A leucine on one of the target's helices, surrounded by aromatic side chains of the starting nanobody, is the landmark of this binding site. The target is arsenate reductase from Marinoscillum, possibly a single domain of it. Every structure and binding outcome here comes from computer prediction, with nothing measured at the bench.

The target sequence is: MEIAENEMLFIYDSNDLQDREALAYAKSLKHYHVKALDVRKHTFTEWQLEEILERLEMEPDDLINQRSAVYLEEYVGVELSREDALKAIRKHTDLIRTPVAIYHDTARLIGSSYEFIKKEM

The starting nanobody, numbered sequentially rather than by an antibody scheme, is: QVQLQESGGGLVQAGGSLRLSCAASGNTSSIYYTGWYRQAPGKEREFVASILRDGSTNYADSVKGRFTISRDNAKNTVYLQMNSLKPEDTAVYYCAVALPGPSSYKFRGSYWGQGTQVTVSS

Co-folded model of the target and the binder:
Amino acid sequence: MEIAENEMLFIYDSNDLQDREALAYAKSLKHYHVKALDVRKHTFTEWQLEEILERLEMEPDDLINQRSAVYLEEYVGVELSREDALKAIRKHTDLIRTPVAIYHDTARLIGSSYEFIKKEM
Amino acid sequence: QVQLQESGGGLVQAGGSLRLSCAASGNTSSIYYTGWYRQAPGKEREFVASILRDGSTNYADSVKGRFTISRDNAKNTVYLQMNSLKPEDTAVYYCAVALPGPSSYKFRGSYWGQGTQVTVSS
């Protein structure tokens, strides 16, 4: 995926209040034009997911939010290979741990507003 | 560690009712999620209903308005009241629980019951 030097891709869950607050905070920063992607509405190609995982330095299983409604309904007790985890994420983008900020040559899972502030300073 | 025992299954005529029970024992105070699932022969397991620790519930579209999930904390038991049963509801019903892990995105583990057969005759 192509991201300009002054751009930040912000992957978030619109049903999560903390994610919406984090997105609003990210948009208040002066360095980046924030392009928001809502996991409720967006899907990724396999190539895009592999790039995200590479930037995060994570395996597909590490990107899955096991507390998500879709995980609890469809995947609890199911053992997923790497390939099956990628297929699951492509089928259900709302499995993704959020928020994820992608900018420059990196990606970050945002754990708190403080961590996001620290990284942007 | 948590052990689960389902009960209440059986044979019932279409239009009838059954109440399934999922009794939990062991380290039950941390259970975050309890769900009911069902699997008919030759089909994939499907979600039926769930209840979270905070009491919020969710239902598959195919059972909304007919099935009700509830919890009795004193007995460590989750119930599935199944009304207006149809032959399509015939399946083995399983309960599962999930316990919170050390992080906000993973469970420490999930535990499953052995299942109870529900058969709805026409």
């Amino acid at each position: 995926m192509e991201i300009a030097e002054n751009e930040m891709l912000f992957i978030y869950d619109s049903n999560d209040l903390q994610d919406r607050e984090a997105l609003a905070y990210a948009k208040s920063l002066k360095h980046y034009h924030v392009k928001a992607l809502d996991v409720r509405k967006h899907t990724f190609t396999e190539w895009q997911l592999e790039e995200i995982l590479e930037r995060l330095e994570m395996e597909p299983d590490d990107l899955i939010n096991q507390r998500s409604a879709v995980y609890l309904e469809e995947y609890v007790g199911v053992e997923l290979s790497r390939e099956d985890a990628l297929k699951a994420i492509r089928k259900h983008t709302d499995l993704i741990r959020t928020p994820v900020a992608i900018y420059h040559d990196t990606a970050r899972l945002i754990g708190s507003s403080y961590e996001f502030i620290k990284k942007e300073m | 560690q948590v052990q689960l025992q389902e009960s209440g299954g059986g044979l019932v005529q279409a239009g009838g009712s059954l109440r399934l029970s999922c009794a939990a024992s062991g380290n039950t105070s941390s259970i975050y999620y309890t769900g009911w699932y069902r699997q008919a022969p030759g089909k994939e397991r499907e979600f039926v209903a769930s209840i979270l620790r905070d009491g919020s519930t969710n239902y598959a579209d195919s059972v909304k308005g007919r099935f009700t999930i509830s919890r009795d904390n004193a007995k460590n038991t989750v119930y599935l009241q199944m009304n207006s049963l149809k032959p399509e509801d015939t399946a083995v019903y399983y309960c599962a629980v999930a316990l919170p892990g050390p992080s906000s995105y993973k469970f420490r583990g999930s535990y499953w019951g052995q299942g109870t057969q529900v058969t709805v005759s026409s």

The leucine is target L72, and the binder meets it with Y33 from CDR1, Y37 from the framework and F107 from CDR3. Beside it, target E73 lies against binder F47 and hydrogen-bonds to binder N58, while target V76 touches binder Y37 and W112. The rest of the site is polar. There the binder's CDR3 follows the target loop from N65 to R67 and reaches the target's D61, D62 and R97. Each candidate is built on the best design so far and compared with it.

Up, down or flat: what does S103->G in CDR3 do to predicted binding? Down. The serine only grazes target R67, as does the glycine, and binder F107 even gains contact with target V76. The contacts do not explain the loss, though glycine may make the loop too flexible. The starting design stays.

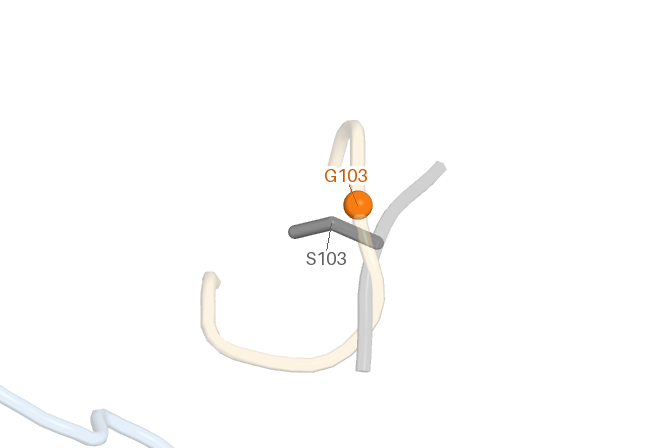
S103->G is shown with no target residue near enough to draw; close-ups use gray for the old side chain, orange for the new and blue for target residues. The close-ups each come from a single predicted structure, whose polar contacts are dashed; the description keeps to bonds found in a majority of the models.

Would K106->Y in CDR3 strengthen the modelled grip on the target? No, it weakens it greatly. The lysine forms salt bridges with target D61 and D62 and rests against Q66. With tyrosine, the binder has no reliable predicted placement. A neutral ring cannot pair with those carboxylates as an amine does, which probably accounts for the drop. The lysine stays.

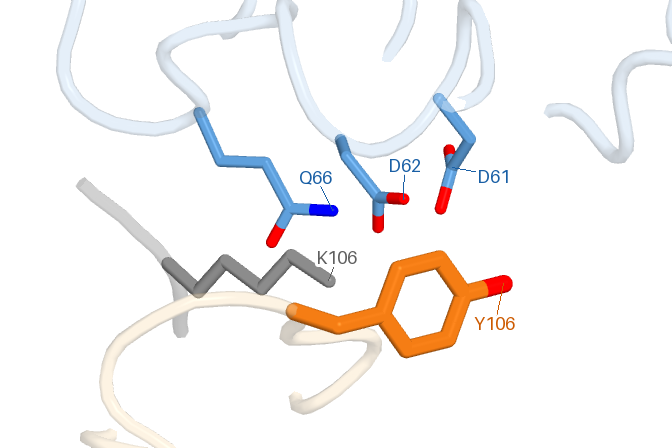
K106->Y is laid onto the earlier design's pose, beside target D61, D62 and Q66.

If you are weighing an order of the P100->A variant, also in CDR3, is its predicted binding better or worse? Better. Both residues merely brush target R67, but binder Y33 gains a hydrogen bond to the backbone of target L72. Removing the proline's ring may let the loop settle more comfortably, an indirect benefit. This candidate becomes the best design so far.

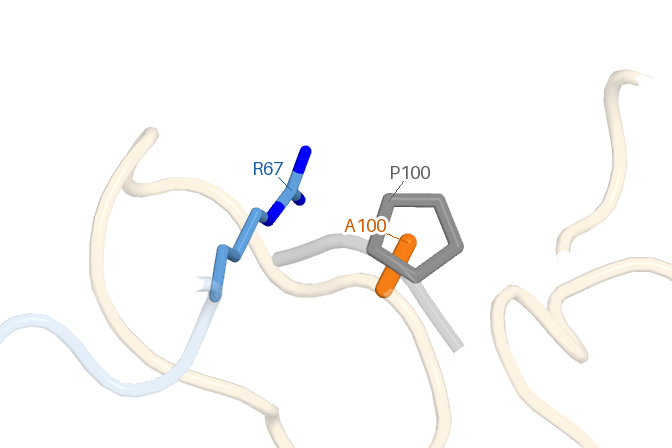
P100->A is shown next to target R67.

In which direction does Y105->R in CDR3 shift predicted affinity? Steeply downward. The tyrosine lies against target R97 and hydrogen-bonds to it, while its backbone pairs with that of target Q66. The arginine variant yields no trustworthy pose. A likely reason is that it brings a positive charge up to the already positive R97. The mutation is dropped.

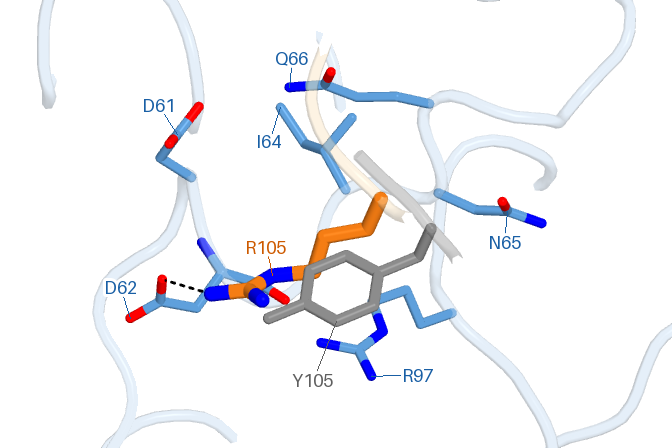
Y105->R is shown among target D61, D62, I64, N65, Q66 and R97.

Does K106->S send computed binding up, down or nowhere? Far down. The salt bridges to target D61 and D62 disappear, along with the contact on Q66, leaving a backbone hydrogen bond to R67. Binder Y105 trades its hydrogen bond to target R97 for one to the T98 backbone, and binder Y33 loses its bond to L72. Since a small neutral residue fares as poorly as a large one, the missing charge looks like the common cause. Lysine is kept.

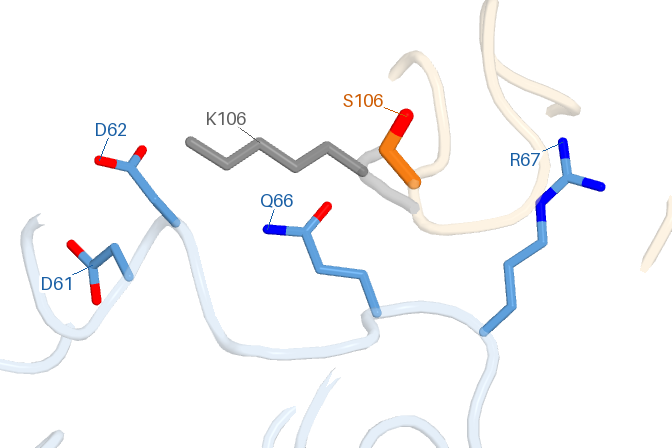
K106->S is shown with target D61, D62, Q66 and R67.

Would K106->R tighten the predicted hold? Yes, it strengthens it. Arginine keeps the salt bridges to target D61 and D62 and the contact with Q66, and adds a hydrogen bond to the D61 backbone. Its broad guanidinium group can donate hydrogen bonds in more directions than lysine's amine, which plausibly suits this acidic patch. The gain comes even though binder Y33 loses its bond to the L72 backbone. The best design so far now carries A100 and R106.

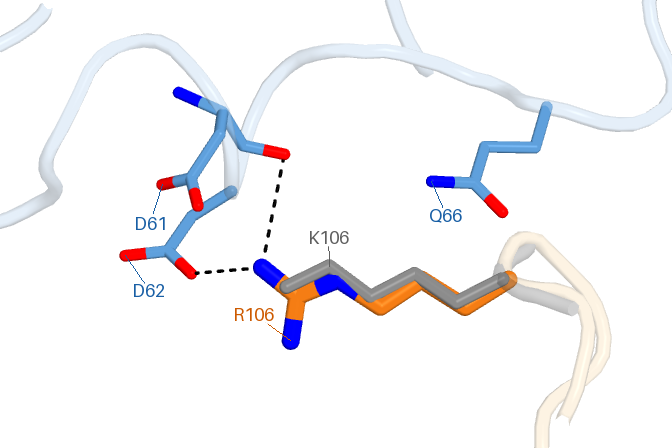
K106->R is shown facing target D61, D62 and Q66.

Is the R108->G variant, in CDR3, predicted to bind better or worse than the best design so far? Worse. Neither residue keeps a steady contact with the target, yet binder R106 loses its salt bridge to target D61. New contacts from binder Y37 to V76, Y105 to N65 and R106 to R67 evidently do not compensate. R108 may help hold the loop in shape, and it stays.

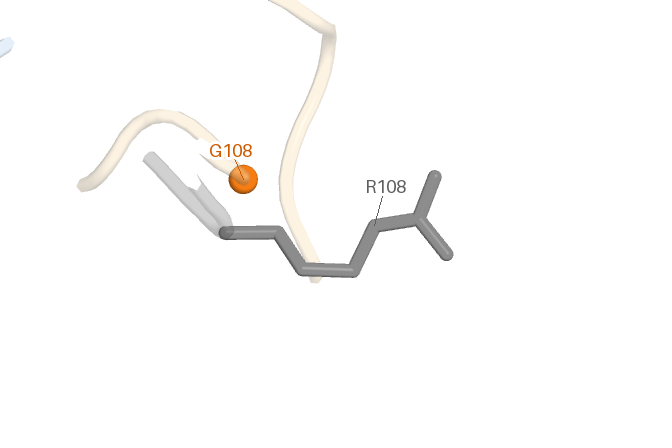
R108->G is shown with no target residue close enough to be drawn.

Which way does Y33->T in CDR1 move predicted affinity? Downward, by a lot. The tyrosine rests on target L72, which the shorter threonine hardly reaches, and binder N58 loses its hydrogen bond to target E73. The effect thus spreads beyond the mutated residue. Threonine branches right next to the backbone and may sit awkwardly here, though the contacts cannot establish that. Tyrosine is retained.

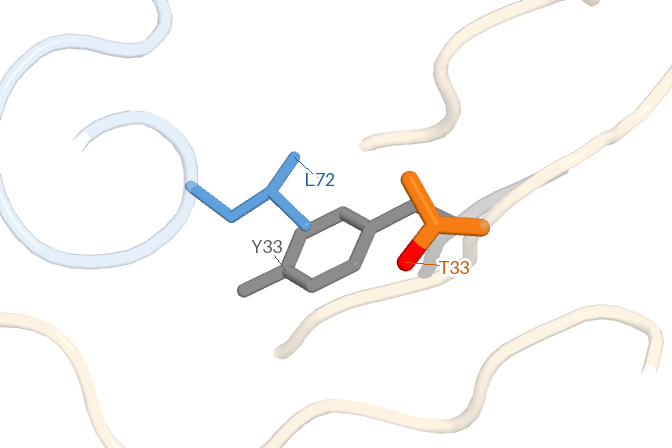
Y33->T is shown beside target L72.

Up, down or flat: how does N58->D in CDR2 affect modelled binding? Sharply down. The asparagine hydrogen-bonds to target E73, whereas the aspartate variant cannot be placed with confidence. The two side chains have nearly the same shape, but aspartate replaces a hydrogen-bond donor with a negative charge, which probably repels the glutamate. N58 stays.

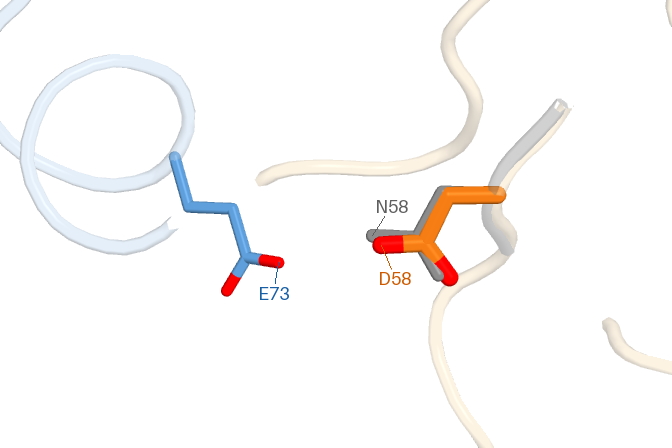
N58->D is laid onto the earlier design's pose, next to target E73.

Would Y33->R, A100->T and Y105->W together strengthen the predicted grip? No, they weaken it severely. Beforehand, Y33 lies on target L72, A100 skims R67, and Y105 engages Q66 and R97. Afterward there is no dependable pose to inspect. Charge beside the leucine or extra bulk beside R97 could be responsible, but this candidate cannot separate the mutations. None is kept.

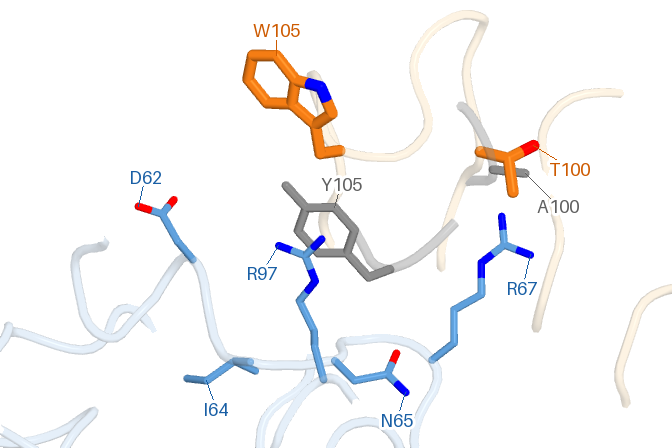
Y105->W and A100->T are laid onto the earlier design's pose, with target D62, I64, N65, R67 and R97.

Suppose you are thinking of ordering the S110->Y variant, in CDR3: is its computed binding better or worse? Worse. The serine only just touches target V76 and G77, while tyrosine lies against Y71 and V76 and hydrogen-bonds to Q66. However, binder Y32 loses the contact it has been making with target R67. The ring may displace other parts of the binder as it makes room, so added local contact need not mean a better interface. Serine remains.

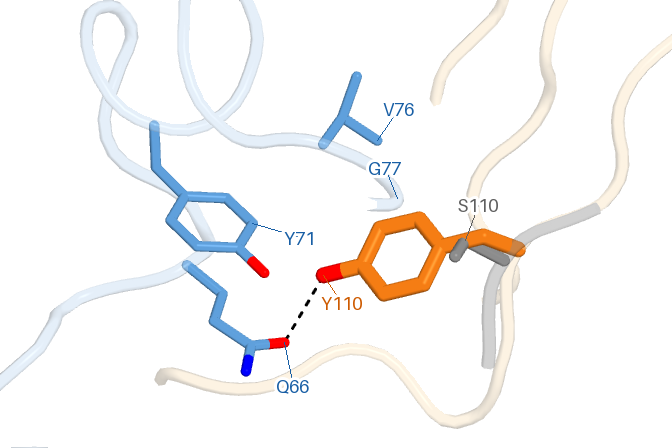
S110->Y is shown among target Q66, Y71, V76 and G77.

In which direction do A96->L, S103->D and Y105->Q, all in CDR3, shift predicted affinity? Upward. Leucine settles against target V76, which alanine scarcely reaches. Aspartate exchanges the backbone hydrogen bond that S103 makes to target R67 in this background for a salt bridge with R97. Glutamine preserves the tyrosine's links to Q66 and R97, and adds contact with N65 and a hydrogen bond to the T98 backbone.

The neighbors adjust too. Binder Y37 gains contact with V76 as W112 loses it, S104 bonds to R67, and R106 gives up its D62 salt bridge while gaining a bond to the I64 backbone. Each mutation makes chemical sense, but none can be credited alone. All three join the best design so far.

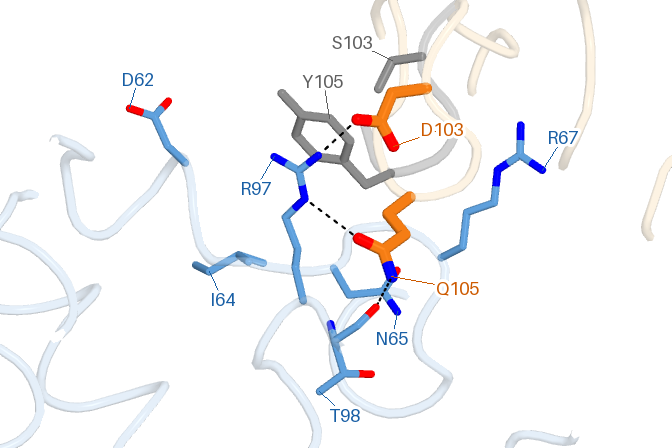
Y105->Q and S103->D are shown with target D62, I64, N65, R67, R97 and T98.

Does Y33->I push computed binding up or down, or leave it flat? Down. Isoleucine still rests on target L72, but binder F107 loses contact with target Y71, and binder W112 loses its hydrogen bond to the G77 backbone. Touching the leucine is evidently not enough. Like threonine, isoleucine branches near the backbone, which may disturb how the binder seats. Tyrosine stays.

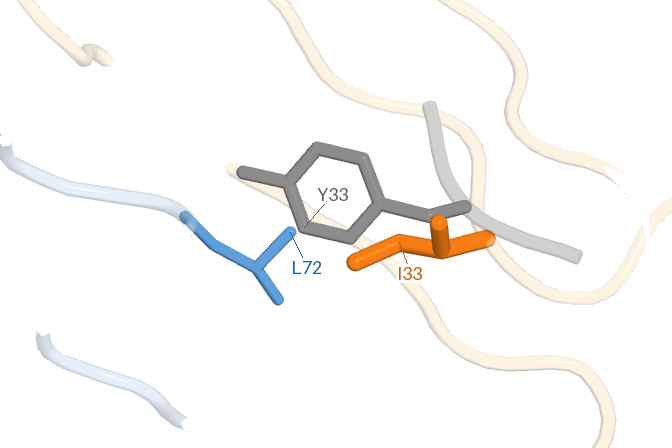
Y33->I is shown against target L72.

Would Y33->A firm up the modelled grip? No, predicted binding stays roughly where it was. Alanine makes only glancing contact with target L72, and nothing else changes notably. In this background the tyrosine's ring therefore seems dispensable, suggesting that threonine and isoleucine suffer more from what they introduce than from what they remove. With no gain, the best design so far keeps Y33.

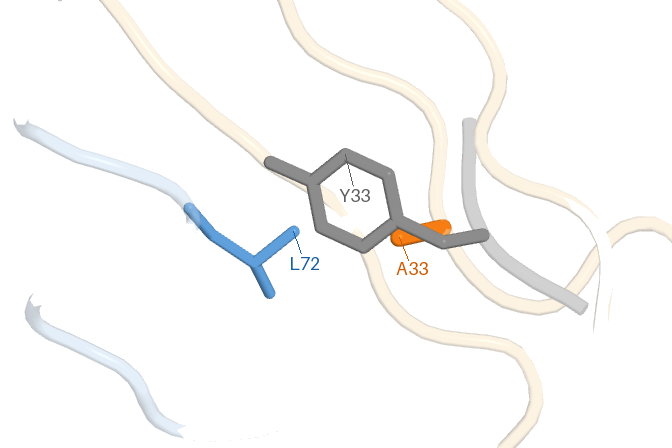
Y33->A is shown near target L72.

Is a variant with L96->W, A100->P and R106->F predicted to bind better or worse? Much worse. Tryptophan extends the leucine's contact from target V76 to L72, and proline, like alanine, just brushes R67. Phenylalanine keeps touching Q66 and R97 and removes a positive charge close to R97, but forfeits the D61 salt bridge and the bonds to the D61 and I64 backbones. Binder F107 loses Y71, and W112 swaps its G77 bond for contact with V76. Earlier results cast suspicion on both the lost charge and the restored proline, though blame cannot be divided. The set is discarded.

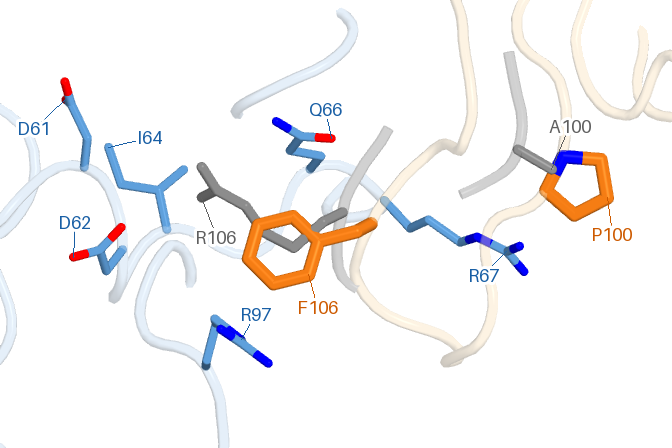
R106->F and A100->P are shown with target D61, D62, I64, Q66, R67 and R97.

Which way does Y33->R alone shift predicted affinity? Far downward. The tyrosine's contact with target L72 gives way to a complex with no convincing pose. As alanine is tolerated, the likely problem is a long, charged side chain in a hydrophobic spot. This mutation could have been enough to sink the earlier combination containing it, although that does not clear the other two. Y33 is kept.

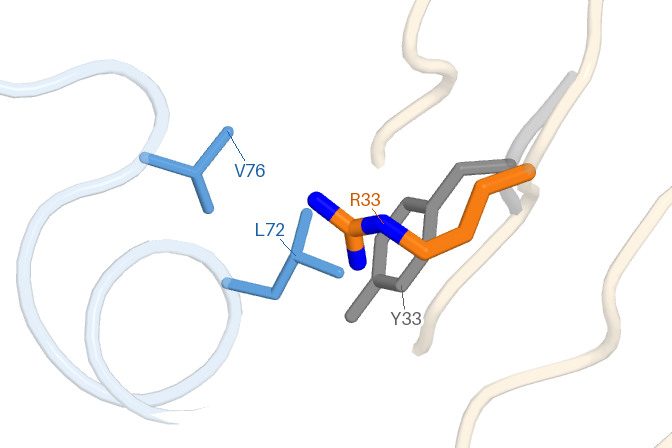
Y33->R is laid onto the earlier design's pose, beside target L72 and V76.

Up, down or flat: what does Y32->D in CDR1 do to predicted binding? Flat. The tyrosine lies against target R67, and aspartate forms a salt bridge with it instead. Meanwhile binder S104 loses its backbone hydrogen bond to R67, and F107 loses contact with Y71. The new charge pair may simply offset those losses. The mutation is not carried forward.

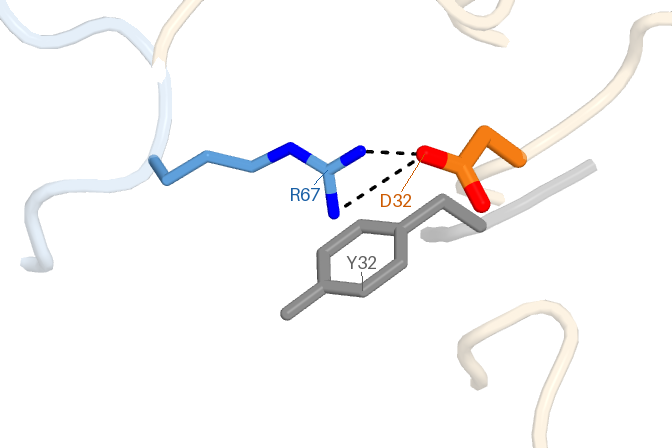
Y32->D is shown next to target R67.

The best design overall carries A96->L, P100->A, S103->D, Y105->Q and K106->R, all in CDR3. It is predicted to bind far better than the start, with a confidently modelled interface.

Its sequence is: QVQLQESGGGLVQAGGSLRLSCAASGNTSSIYYTGWYRQAPGKEREFVASILRDGSTNYADSVKGRFTISRDNAKNTVYLQMNSLKPEDTAVYYCLVALAGPDSQRFRGSYWGQGTQVTVSS

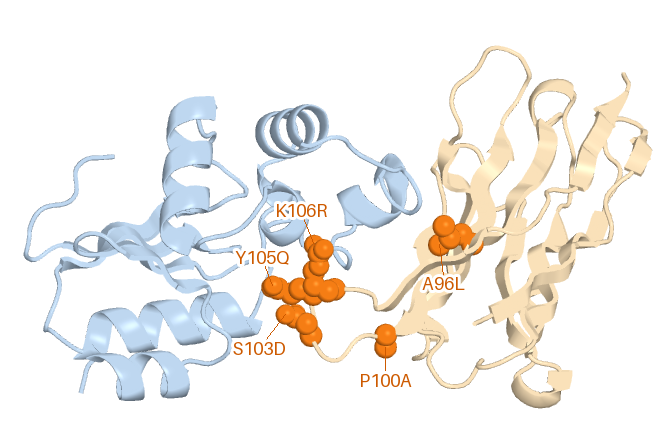
The whole final complex is shown with the target in pale blue, the binder in pale orange and the side chains that differ from the start as orange spheres.

For this target, the predictions favor a positive side chain at binder position 106, preferably arginine, reaching the acidic patch at target D61. Near target R97 they favor a neutral hydrogen-bonding residue at 105 and accommodate an aspartate at 103, with the caveat that Q105 and D103 are tested only as a set with L96. Binder Y37, L96 and F107 cover the hydrophobic surface at target L72 and V76, with F47 and W112 alongside. Position 33 does best with tyrosine or alanine, position 32 takes tyrosine or aspartate against target R67, and alanine is preferred to proline at 100.

The predictions argue against a neutral residue at 106, arginine at 105, aspartate at 58 facing target E73, and threonine, isoleucine or arginine at 33. They also disfavor tyrosine at 110 and glycine at 103 or 108, where even a side chain with little target contact may help shape the binding loop.